Designing a minibinder against a carbonic anhydrase

The target is a carbonic anhydrase from Euryarchaeota, an enzyme that interconverts carbon dioxide and bicarbonate; the sequence may cover just one domain. The site is a surface of strands and loops with a helical stretch alongside.

Target sequence: MINDEIEIHPEAFVHEKAFINGKVKIGKNSSIWPFAVLRGDIEKIEIGEGSNVQDNAVLHTDSGKPTIVGNNVVIGHSAVVHGTVIGDNVLIGINATVLSGSRIGNNCIIGAGAVVNENMEIADNSIAVGVPAMVIKRTDERAIERIKKNAQSYIELSKKYKS

Starting minibinder, 93 residues: MDYDDLSDEEIRSLLIAADAFARDFEGSDDPEDRRLVRLVREAVERGDVEAATAYREQLVLHSGFLTPAELAAIDRYDDLMYFPLSGKPPGAP

Predicted complex (target, then binder):
């Protein structure tokens, strides 16, 4: 029996074609795009401020492993984020997979198509790529600014959909 | 890369990342991969971030984890967002 406990900030945007159920909290200026799936039916899903969950992305959870997404996080098209704690100012590239029990720090980039294995920890300011994902470089101020600009562009785009 | 501008914390982070990368290749069937792993880890133990980074890049290329074009692409944000990099599991043919 699924009891929805969905809390969507009034300034967040959820596209009509997205699917959300269970325990889900979505913060200010965050946006959920067509055919994204957020299922907080095992453990909760929390999304901070100014983050976006792009088309066809899937957020789910595992027993004892909620999905917690910080502020200014870009979750690219068709990404899977599953039972993971993600910090602030993070890019999850298109079609990346982030598996249960993993932790991604602040100011990180997970490259397109990468697979972050179960229980893997990625420190703050990391760029990780590949299958399995491996940290190969640190983010710098320019990379972090680009993440913030991408997140901001989705805030602006979402306002066009709400008006 | 200019290593003279890095803080002590940044140097430690780079050494930790290089060591973690090298450990994933310890089991490689390719003896040159294993040699490069040893070189990375020896550089990490002495705190030589420049050497550790250089050997790690050689390991990235020799193992085929990334192509030269992909390694150069890491600084281009759009490539990281949109274009999957080839990255191979340790020991793959």
């Amino acid at each position: 029996m699924i009891n929805d406990e969905i809390e969507i900030h009034p300034e967040a945007f959820v596209h009509e074609k997205a699917f959300i159920n269970g325990k889900v909290k979505i913060g200010k200026n965050s946006s959920i795009w067509p055919f994204a799936v957020l299922r907080g039916d095992i453990e909760k899903i929390e999304i901070g401020e100014g983050s976006n969950v792009q088309d066809n992305a899937v957020l789910h959870t595992d027993s004892g492993k909620p999905t917690i997404v910080g502020n200014n996080v870009v979750i690219g098209h068709s990404a899977v984020v599953h039972g993971t704690v993600i910090g602030d100012n993070v890019l999850i590239g298109i079609n990346a997979t982030v598996l249960s029990g993993s932790r991604i720090g602040n100011n990180c980039i997970i490259g397109a198509g990468a697979v972050v294995n179960e229980n893997m920890e990625i420190a703050d300011n990391s760029i990780a790529v590949g299958v399995p994902a491996m940290v190969i470089k640190r983010t710098d101020e320019r990379a972090i600014e680009r993440i913030k600009k991408n997140a901001q562009s989705y805030i602006e785009l979402s306002k066009k959909y709400k008006s | 890369m200019d290593y003279d501008d890095l803080s002590d914390e940044e140097i430690r982070s780079l050494l930790i990342a290089a060591d973690a990368f090298a450990r994933d290749f310890e089991g490689s069937d390719d003896p040159e991969d294993r040699r490069l792993v040893r070189l990375v880890r020896e550089a990490v133990e002495r705190g030589d971030v420049e050497a550790a980074t250089a050997y790690r890049e050689q390991l990235v290329l020799h193992s085929g984890f990334l192509t030269p074009a992909e390694l150069a692409a890491i600084d281009r944000y759009d490539d990281l967002m949109y274009f999957p990099l080839s990255g191979k599991p340790p020991g793959a043919p």

All structures and binding effects here come from a model and should not be taken for laboratory findings. Each mutant is made from, and compared with, the best design so far, called the working design. Replacements are always in the binder. At the outset, the model cannot place the binder on the target with confidence.

1. Is the mutant with A to S at position 17 and R to E at position 76 a poorer binder than the working design? No, it is predicted to be about equivalent. The first replacement adds a hydroxyl in helix 1 and the second reverses a charge in a loop, but the placement stays uncertain. Neither is kept.

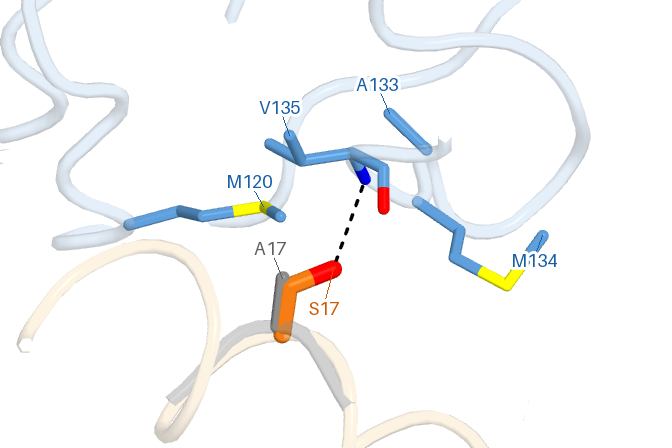
A to S at position 17 near target M120, A133, M134 and V135, with the old binder laid onto the new pose, the old side chain gray, the new one orange and target residues blue. Dashes in these pictures mark polar contacts in a single prediction; only those that persist from model to model count as bonds in the text.

2. Would dropping F to H at position 83 mean missing a better binder? No, predicted binding declines. This loop position receives a smaller, more polar ring, but neither version docks reliably, so contacts cannot say why. F83 stays.

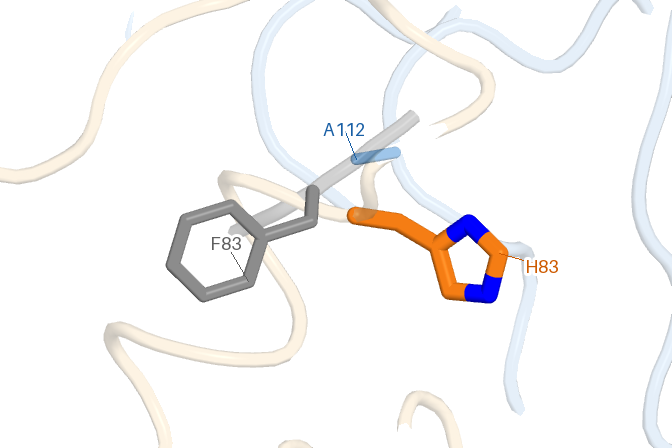
F to H at position 83, with target A112.

3. How would binding shift with Y to H at position 82? It would likely weaken, by the model's estimate. Histidine offers less ring surface than tyrosine at this helix 5 position, though there is no dependable interface in which to judge that. The working design keeps Y82.

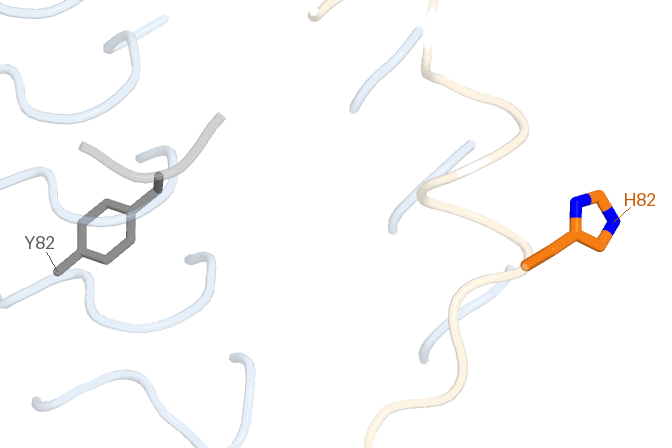
Y to H at position 82, with the old binder laid onto the new pose and no target residue near enough to draw.

4. Do F to N at position 21 and Y to L at position 77 make a poorer binder? Yes, the model expects so. Helices 1 and 5 each lose an aromatic ring. With the pose still unsettled, the decline cannot be traced to either, and both are discarded.

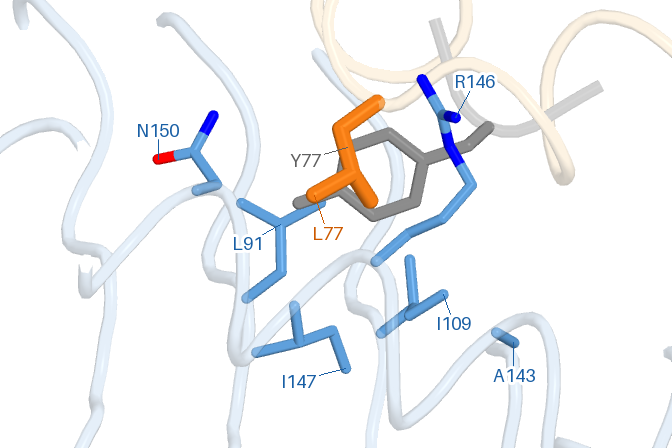
Y to L at position 77, with target L91, I109, A143, R146, I147 and N150.

5. Would passing over P to E at position 84 and P to H at position 89 cost us a better binder? No, computed binding falls. Removing two prolines may loosen the binder's tail, but no trustworthy pose exists to support that guess. Both prolines remain.

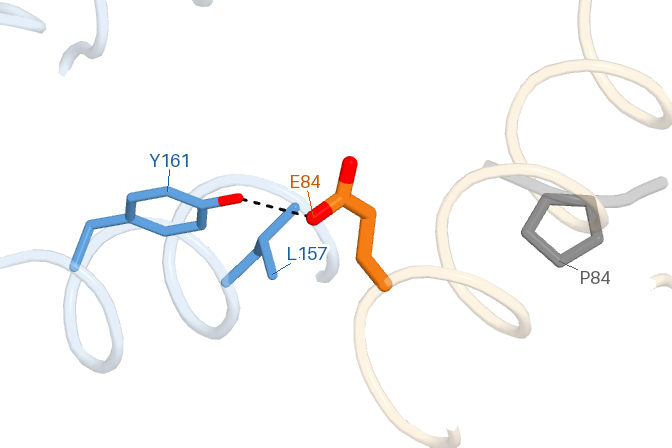
P to E at position 84 near target L157 and Y161, with the old binder laid onto the new pose.

6. What happens to binding with D to R at position 24 and I to L at position 74? It is predicted to strengthen greatly, and a confident pose appears. R24, in helix 1, lies against target M134, while L74, in helix 4, rests on target I136 and K137. Arginine's long stem and leucine's branched tip can both cover nonpolar surface, which may help seat the binder along this strand. Their shares cannot be separated, and the pair enters the working design.

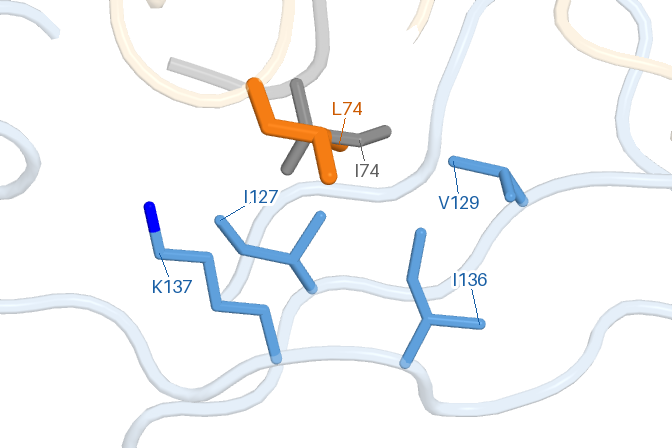
I to L at position 74, with target I127, V129, I136 and K137.

7. Is a mutant with F to M at position 21, F to L at position 65 and F to Y at position 83 a poorer binder? Yes, far poorer in the prediction, and the pose becomes uncertain again. In the working design, F21 covers target M134 and I136, while the loop residues F65 and F83 graze target I136 and A112, respectively. Losing the ring at 21 is a plausible cause, since it makes the fullest contact, but it is not tested alone. All three phenylalanines stay.

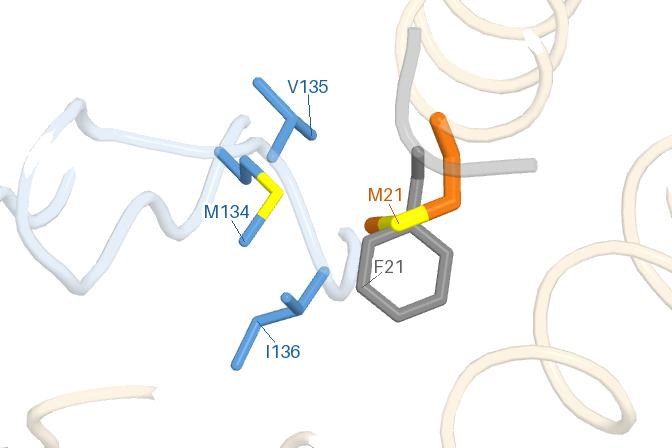
F to M at position 21, with target M134, V135 and I136.

8. Would setting aside L to Q at position 74 and M to E at position 81 lose a better binder? No, predicted binding drops sharply and the model loses track of the pose. L74 gives up its seat on target I136 and K137. M81, in helix 5, normally nestles against target V74, L91, G93 and I94, with a backbone hydrogen bond to I94. Burying an amide or a charge on such greasy surfaces is probably costly, so far as a joint change can tell us. Neither is carried forward.

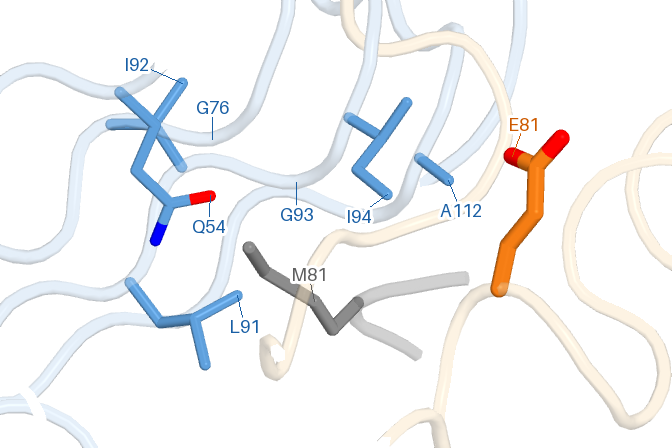
M to E at position 81 among target residues including L91, G93 and I94, with the mutant laid onto the earlier design's pose.

9. How would binding respond to L to F at position 71? It would probably strengthen, according to the model. Neither side chain at this helix 4 position touches the target consistently, so the effect seems indirect. Binder F65 gains contact with target M134, and L14 takes over from Y3 against target R138. Two close pairings of negative charges also disappear: binder E9 with target E121, and binder E10 with target D124. The larger ring may adjust how the helices sit. F71 is kept.

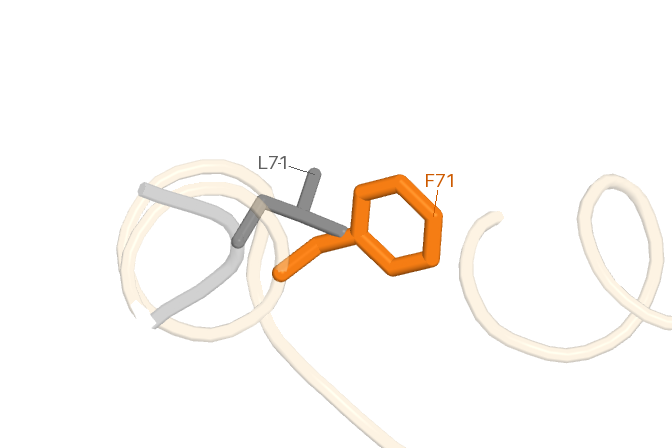
L to F at position 71, with no target residue near enough to draw.

10. Do S to D at position 13, L to E at position 14 and Y to H at position 82 give a poorer binder? No, a better one is predicted. In helix 1, D13 sits against target A123, which serine only brushes. E14 retains leucine's contact with target R138 and adds a salt bridge, an appealing but unproven explanation. H82 lies on target I94 as tyrosine does, and binder V60 now reaches target I136. H82 scores no credit by itself: alone, in an earlier background, it was unfavorable. All three join the working design.

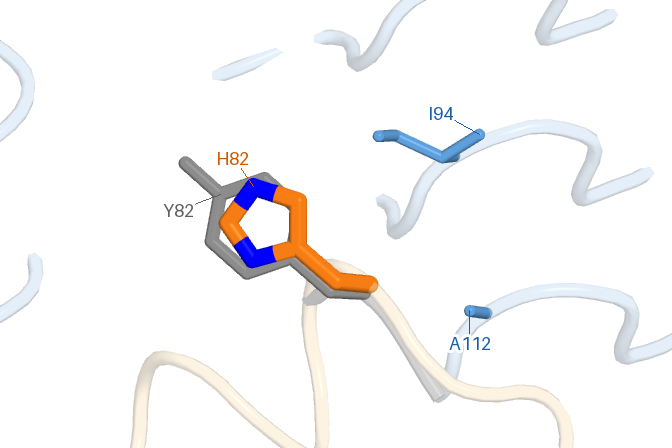
Y to H at position 82, with target I94 and A112.

11. If we leave out E to R at position 10, do we miss a better binder? No, modelled binding declines. E10, in helix 1, lightly touches target N125 and R138. Arginine puts a positive charge beside R138, and repulsion is the likely penalty. E10 stays.

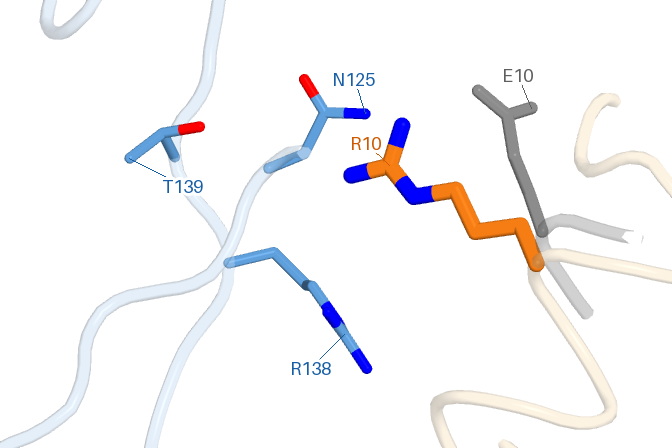
E to R at position 10, with target N125, R138 and T139.

12. Which way would binding move with Y to P at position 77? It is expected to strengthen. Tyrosine leans on target L91, R146 and I147 and donates or accepts a hydrogen bond at N150. Proline forfeits that bond, keeps R146 and meets I109 and A143 instead. Its compact ring may fit more snugly, and proline often suits the beginning of a helix, here helix 5. P77 is adopted.

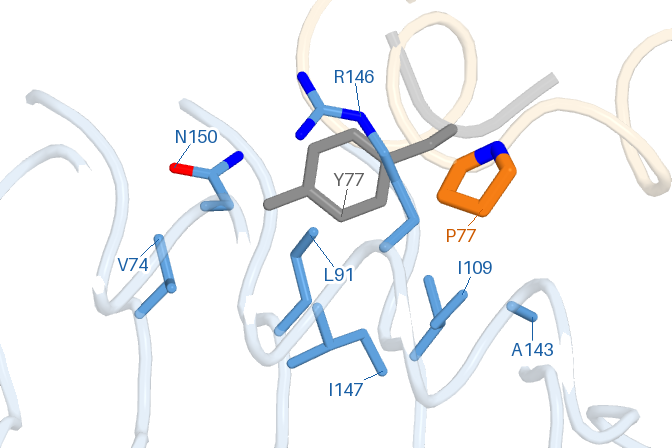
Y to P at position 77, with target residues including L91, I109, A143, R146 and N150.

13. Is the mutant with V to A at position 44 a poorer binder? No, the two are computed to be roughly equal. Neither residue at this helix 2 position has a lasting contact with the target, which fits the indifference. The working design retains V44.

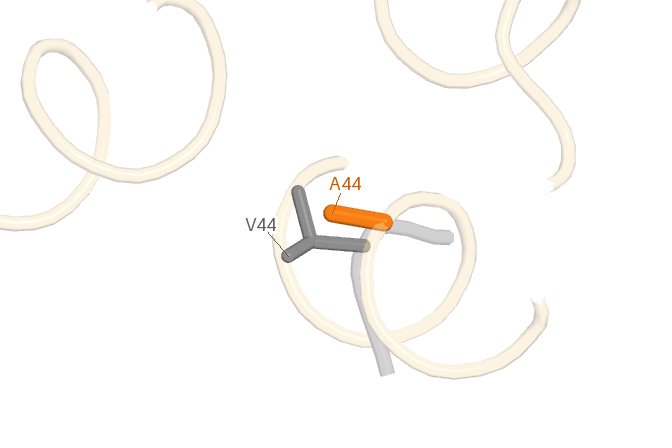
V to A at position 44, with no target residue near enough to draw.

14. Would skipping F to W at position 25 and S to R at position 86 mean missing a better binder? Yes, the pair is predicted to bind better. Position 25, in helix 1, makes no regular target contact with either ring. In the tail, S86 just skims target G130, whereas R86 forms a backbone hydrogen bond with target V131. That bond needs no positive charge, so a repositioned loop may matter, though W25 could also contribute. Both are kept.

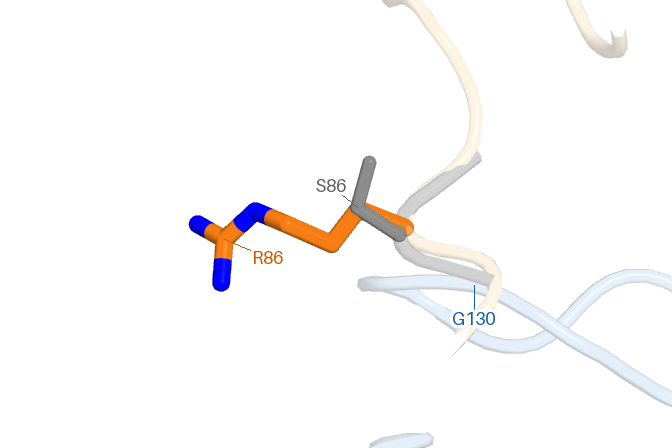
S to R at position 86, with target G130.

15. How would binding change with M to A at position 81 and L to V at position 85? The model says it would likely weaken. A81 keeps methionine's contact with target L91 and its backbone bond to I94, but no longer reaches V74 or G93. In the tail, V85 still meets target V129 but lacks leucine's backbone bond to G130. Binder L80 also slips off target I127. The shorter side chains seem to leave this surface underfilled, and neither is retained.

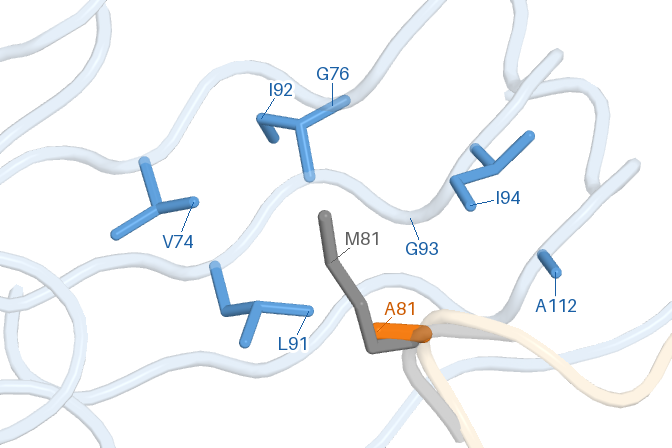
M to A at position 81, with target residues including V74, L91, G93 and I94.

16. Do P to M at position 77 and L to V at position 80 yield a poorer binder? Yes, in the prediction. M77 keeps target R146 but trades I109 and A143 for L91 and I147, resembling the earlier tyrosine. V80, also in helix 5, holds on to target I109 and the backbone bond with A112, yet loses I127. Binder L66 parts from target I136, and M81 from target G93. Either replacement could be unseating the helix, so both are discarded.

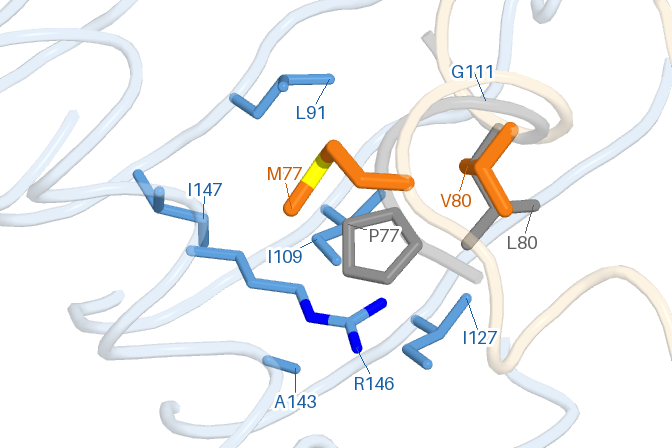
P to M at position 77 and L to V at position 80, with target residues including L91, I109, I127, A143 and R146.

The best design overall is mutant 14, which carries the replacements from mutants 6, 9, 10 and 12 as well as its own. It has a confidently modelled interface and is predicted to bind far better than the start.

Final sequence: MDYDDLSDEEIRDELIAADAFARRWEGSDDPEDRRLVRLVREAVERGDVEAATAYREQLVLHSGFLTPAEFAALDRPDDLMHFPLRGKPPGAP

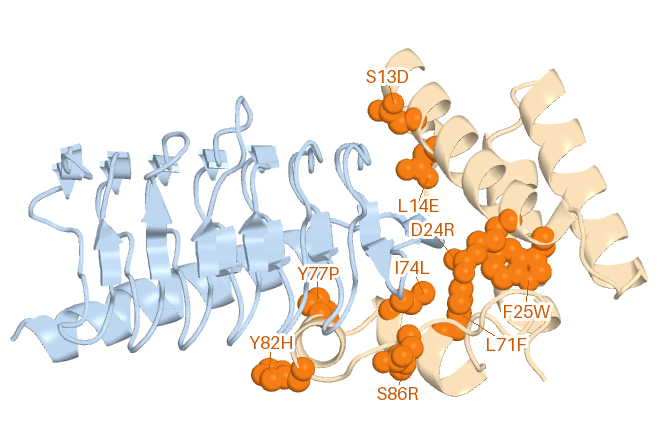
The final complex, with the target pale blue, the binder pale orange and side chains that differ from the start as orange spheres.

What does this target want? The predictions favor nonpolar cover for its strands. Binder F21, V60, F65, L66 and L74 gather around target I136, with both phenylalanines also on M134. Further along, they favor a compact proline at 77 against target I109 and A143, and longer hydrophobic side chains at 80, 81 and 85 against target I127, L91 and V129, respectively. Backbone hydrogen bonds from binder 80, 81, 85 and 86 fasten this stretch to target A112, I94, G130 and V131.

Around that core, the predictions favor acids facing the target's basic residues: binder E14 with R138, D75 with K137 and D78 with R146, although the latter two are never varied. They disfavor a positive charge at binder position 10 and, judging from combined replacements, polar side chains at 74 and 81, loss of the ring at 21, and shorter side chains at 80, 81 and 85.